Shaping a minibinder against a GIY-YIG domain-containing protein

The surface our binder covers is a stretch of beta strands, flanked by helices and by the two ends of the target chain. It offers exposed backbone, hydrophobic side chains and a scattering of charges. It belongs to a GIY-YIG domain-containing protein from Bacteria candidate phyla.

Here is the target: MWYVYILLCRGNSYYIGITNDLERRFKDHQEGKGGAYTKSHKPIRLVYSEPHPDRSSALKREIQLKKLSRIKKEKLVAEIKITL

And here is the starting design, a minibinder of 63 residues: SKELEKIIKILEIILTMFGTAYGQLFVENAKEESEEVKKAKKIFKKMFKKLEKLLEKVRKLAQ

The binder's first helix lies along the target strand that runs from R45 to P51 and reaches the target helix carrying E23 and F26. Its second helix meets target M1, Y3, L22, E23, P51 and P53. Every structure we discuss is predicted, and every verdict on binding is computed from those structures rather than measured. Each candidate is made from the best design so far and compared with it.

1. We begin with T16→G/Q24→N/R59→Y, and predicted binding is stronger. In the first helix, position 16 gives up packing against target Y48, E50 and I80 for a backbone hydrogen bond to S49, perhaps because glycine lets the helix come closer. Binder N24 keeps the hydrogen bond to the backbone of target L46 and adds packing there. In the second helix, tyrosine covers target M1 as well as P53. We cannot divide the credit, and all three mutations go forward.

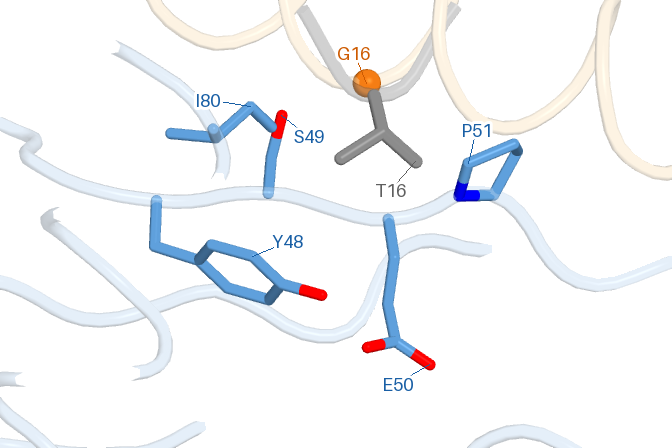
T16→G beside target Y48, S49, E50 and I80, with the old side chain gray, the new one orange and target residues blue. Dashes in these pictures mark polar contacts in a single prediction; the description keeps to bonds found in a majority of the models.

2. G23→N/E52→G is predicted to impair binding severely. Binder G23, in the first helix, only grazes target F26 and L46, while E52, in the second, rests against target Y3 and hydrogen bonds to it. The candidate has no reliable placement, so we can only infer that losing the Y3 contact, or putting an amide beside hydrophobic residues, is costly. We keep neither mutation.

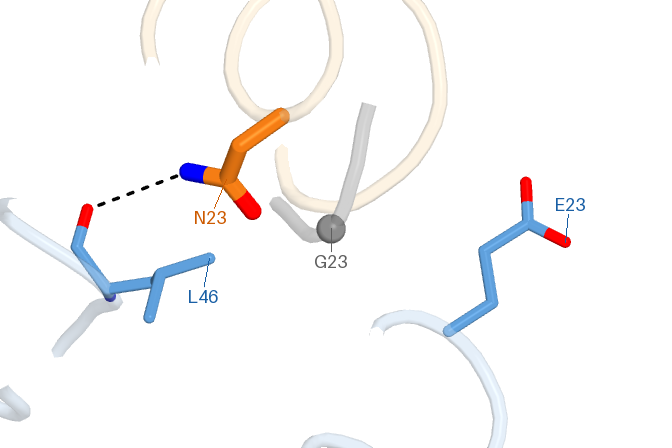
G23→N with target E23 and L46.

3. With T20→V, predicted binding is essentially unchanged. This first-helix threonine hydrogen bonds to target S49 and touches L46 and V47. Valine, similar in shape but lacking the hydroxyl, loses those bonds and lies against target V47 and Y48. Hydrophobic contact may offset the polar loss. The best design so far stands.

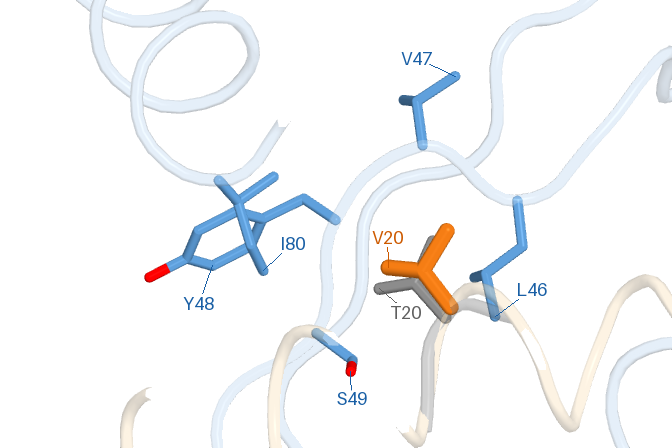
T20→V with target L46, V47, Y48 and S49.

4. G23→I leaves predicted binding about where it was. Isoleucine reaches target L22, E23, F26 and L46, a patch that glycine hardly engages. Meanwhile, binder T20 loses its backbone hydrogen bond to target S49, and binder F26 leaves target E23. The gains and losses may cancel, and this candidate is set aside.

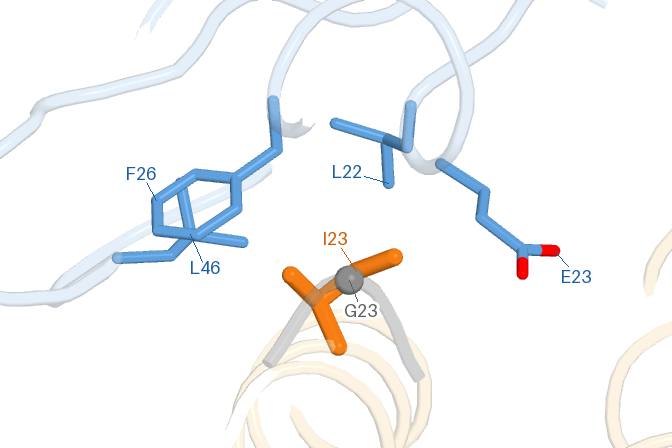
G23→I with target L22, E23, F26 and L46.

5. L15→A/F26→Y/Y59→G is predicted to destabilize the complex. In the first helix, leucine spans target M1, Y3 and P51, whereas alanine reaches only P51. Binder Y26 touches target E23 just as phenylalanine does, but G59 lets go of target M1 and P53. Thinner packing around the target's N terminus is a plausible cause, and the mutations are dropped.

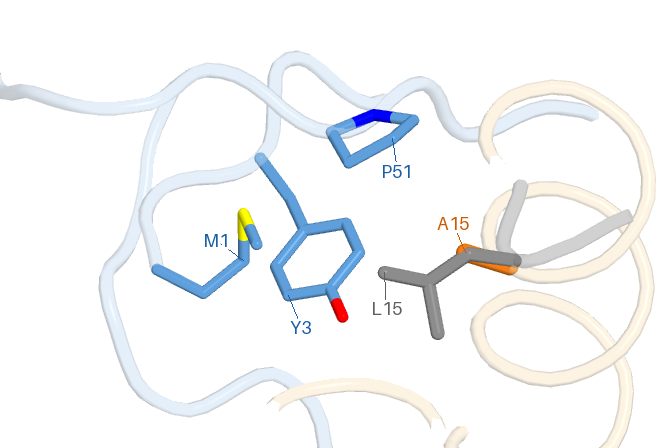
L15→A with target M1, Y3 and P51.

6. For L15→R/T20→W/K45→M, predicted binding is far weaker. No trustworthy complex emerges, so the old contacts are our only guide. Arginine brings charge to a site facing target M1, Y3 and P51, tryptophan may crowd the target strand, and methionine cannot keep the second helix's salt bridge from K45 to target E23. Any of these could matter, and none is kept.

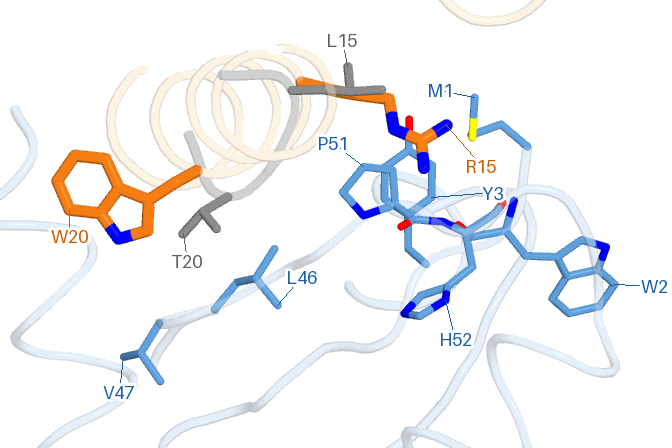
T20→W/L15→R laid onto the earlier design's pose, with target M1, Y3, L46, V47 and P51.

7. T20→V/G23→I is predicted to improve binding. Valine trades the hydrogen bonds to target S49 for packing along L46, V47 and Y48, and isoleucine covers target L22, E23, F26 and L46. Recall that each mutation alone makes little difference. One reading is that isoleucine disturbs the geometry that threonine needs for hydrogen bonding, while valine's hydrophobic contact is more forgiving. The pair joins the best design so far.

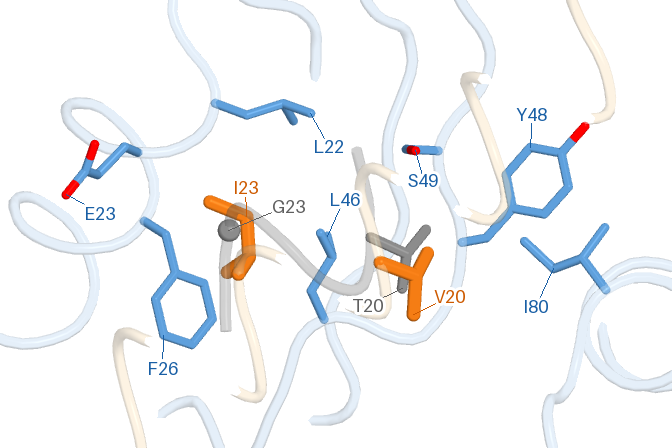
T20→V/G23→I with target L22, E23, F26, L46, Y48 and S49.

8. G16→D/V20→M/V27→N is predicted to destabilize the complex greatly. Before these first-helix mutations, binder G16 hydrogen bonds to target S49, V20 lies along the strand, and V27 touches target F26. The new contacts are unknown because the binder cannot be placed with confidence. Crowding at positions 16 and 20 is one possible cause. We discard the candidate.

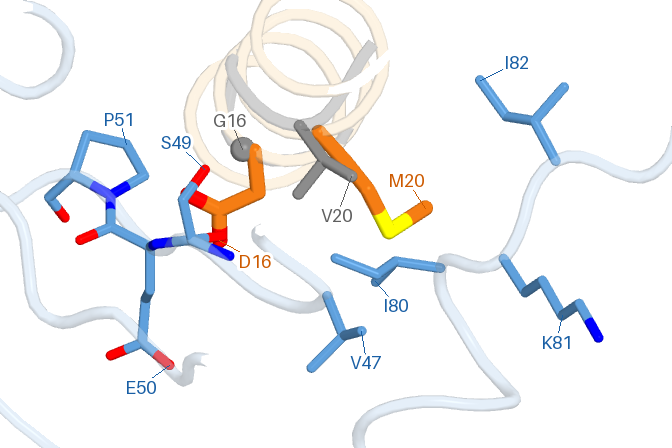
V20→M/G16→D laid onto the earlier design's pose, with target V47, S49, E50, P51 and I80.

9. With L15→P/G16→P, predicted binding is much weaker. Position 15 goes from packing against target Y3 and P51 to merely brushing Y3. Binder P16 touches target S49 and P51 but loses the backbone hydrogen bond. Proline has no amide hydrogen, so two in a row probably distort the first helix. Both are rejected.

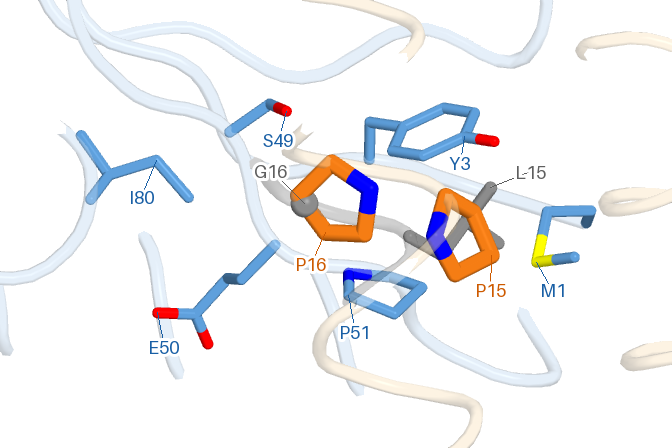
L15→P/G16→P with target Y3, S49, E50 and P51.

10. G16→N/I23→Y/Y59→M is predicted to impair binding sharply. These mutations alter the residue bonded to target S49, the one covering the patch around target L22 and F26, and the ring against target M1, H52 and P53. The modelled arrangement is too uncertain to show what replaces those contacts, though asparagine and tyrosine may be too large for their sites. Nothing carries forward.

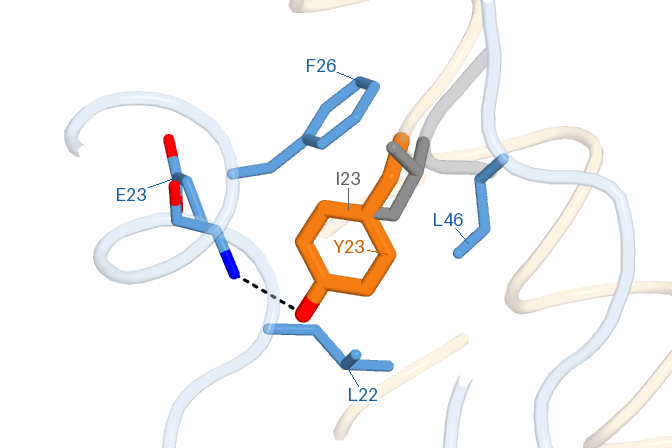
I23→Y with target L22, E23, F26 and L46.

11. M17→A is predicted to stabilize the complex. This first-helix methionine touches target I80, yet the smaller alanine touches I80, T83 and L84, and binder V20 now reaches target L84 too. Trimming the side chain seems to let the target's C-terminal tail settle against the helix. Farther along, binder E28 takes over from V27 against target F26 and gains a backbone hydrogen bond to target Q30. We keep the alanine.

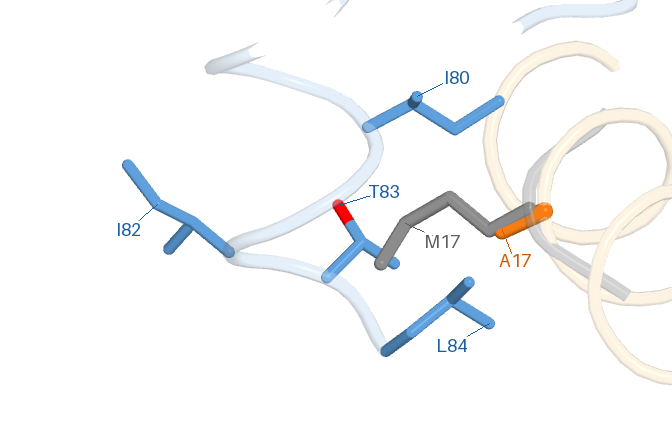
M17→A with target I80, T83 and L84.

12. A21→L makes predicted binding stronger. One helical turn beyond position 17, alanine scarcely reaches target L84, while leucine sits against it. No other contact changes, so the gain probably comes from this meeting of hydrophobic side chains. The candidate becomes the best design so far.

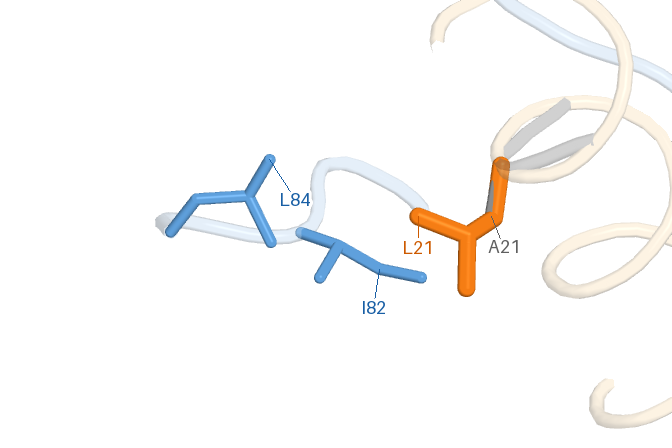
A21→L with target I82 and L84.

13. A30→E has no appreciable effect on predicted binding. In the binder's loop, alanine makes no lasting contact. Glutamate forms a salt bridge with target K27 but also approaches the negative target E23, and binder N24 and E28 lose hydrogen bonds to target R45 and L46, respectively. These costs may balance the attraction, and alanine stays.

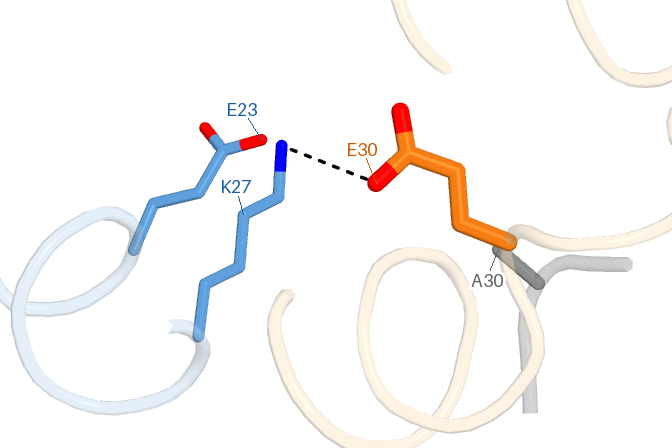
A30→E with target E23 and K27.

14. With E12→R, predicted binding is weaker. This first-helix glutamate simply leans on target P51. Arginine keeps that contact and adds a salt bridge to target E50 and hydrogen bonds to H52 and the P51 backbone. The contacts look richer and do not explain the result. We retain glutamate.

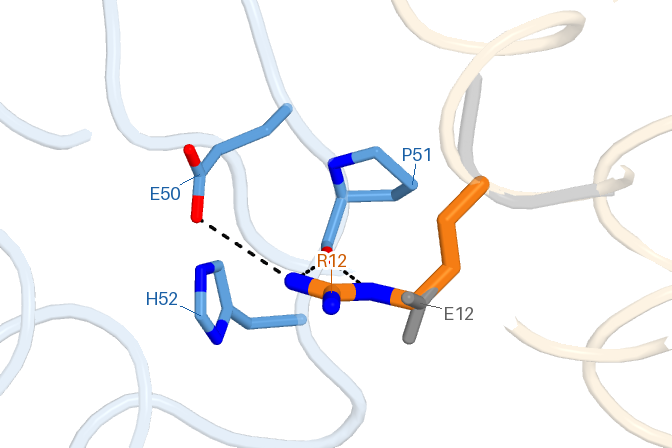
E12→R with target E50, P51 and H52.

15. E12→R/A30→E/E56→K is predicted to impair binding. Binder R12 again pairs with target E50, and E30 with target K27. In the second helix, K56 touches target M1 as glutamate does, although binder Y59 loses its hold on M1. The previous candidate makes arginine a suspect, but the others may contribute. All three are left behind.

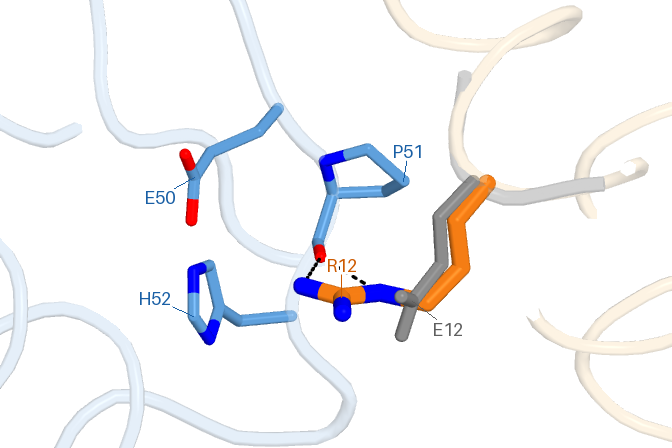
E12→R beside target E50, P51 and H52.

16. E12→R/K41→Y is predicted to destabilize the complex. Arginine repeats its contacts with target E50, P51 and H52. In the second helix, tyrosine replaces a salt bridge to target E23 with a hydrogen bond and removes a positive charge near target K27. That relief appears insufficient to offset the arginine, and the best design so far is unchanged.

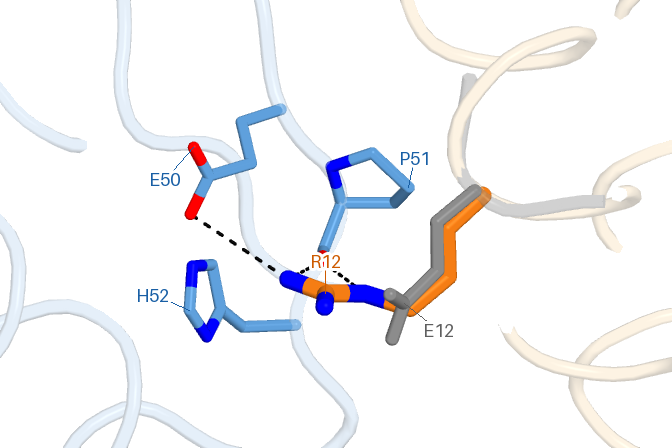
E12→R shown with target E50, P51 and H52.

17. For V27→I/E52→D/L55→F, predicted binding is far weaker. Position 27 shifts from target E23 and K27 to F26. In the second helix, D52 keeps the contacts with target M1 and Y3, and F55 those with M1 and P51. Binder N24 and E28 lose hydrogen bonds to target R45 and L46, but candidate 13 tolerates the same losses, so the contacts do not account for so large a drop. We keep none of these mutations.

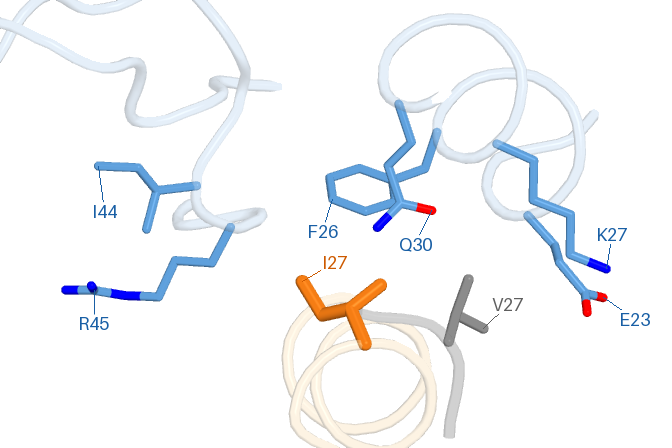
V27→I with target E23, F26, K27 and R45.

The best design overall is candidate 12, which carries T16→G/M17→A/T20→V/A21→L/G23→I/Q24→N/R59→Y. Its predicted binding is far stronger than that of the starting design, and its interface is modelled with confidence.

Here is its sequence: SKELEKIIKILEIILGAFGVLYINLFVENAKEESEEVKKAKKIFKKMFKKLEKLLEKVYKLAQ

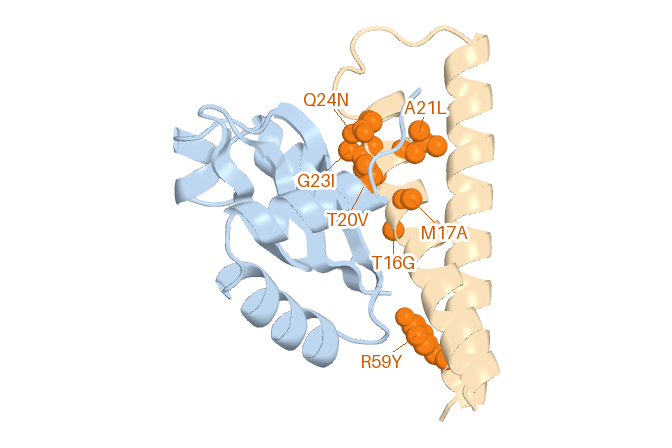
The whole final complex, with the target pale blue, the binder pale orange and side chains that differ from the start as orange spheres.

So what does this target want? The predictions favor a first helix that fits closely along the target strand, with glycine at position 16 bonding through its backbone to target S49. They favor valine at 20 and isoleucine at 23 as a pair, covering target L46 to Y48 and the patch around L22 and F26. Toward the target's tail, they prefer a small alanine at 17 beside I80 and a larger leucine at 21 against L84.

Around that core, the favored design keeps binder L15, L55 and Y59 as a hydrophobic cover for target M1, Y3, P51 and P53. Its polar side chains supply hydrogen bonds, from N24 and E28 near target L46 and from E52 to target Y3, while lysines at 41 and 45 pair with target E23. None of these positions is tested alone, so their individual worth is less certain.

The predictions disfavor arginine at binder position 12, despite its added salt bridge. They also go against combinations that put proline in the first helix, enlarge position 16, bring bulky residues to 20 or tyrosine to 23, or strip away the side chains covering the target's N terminus.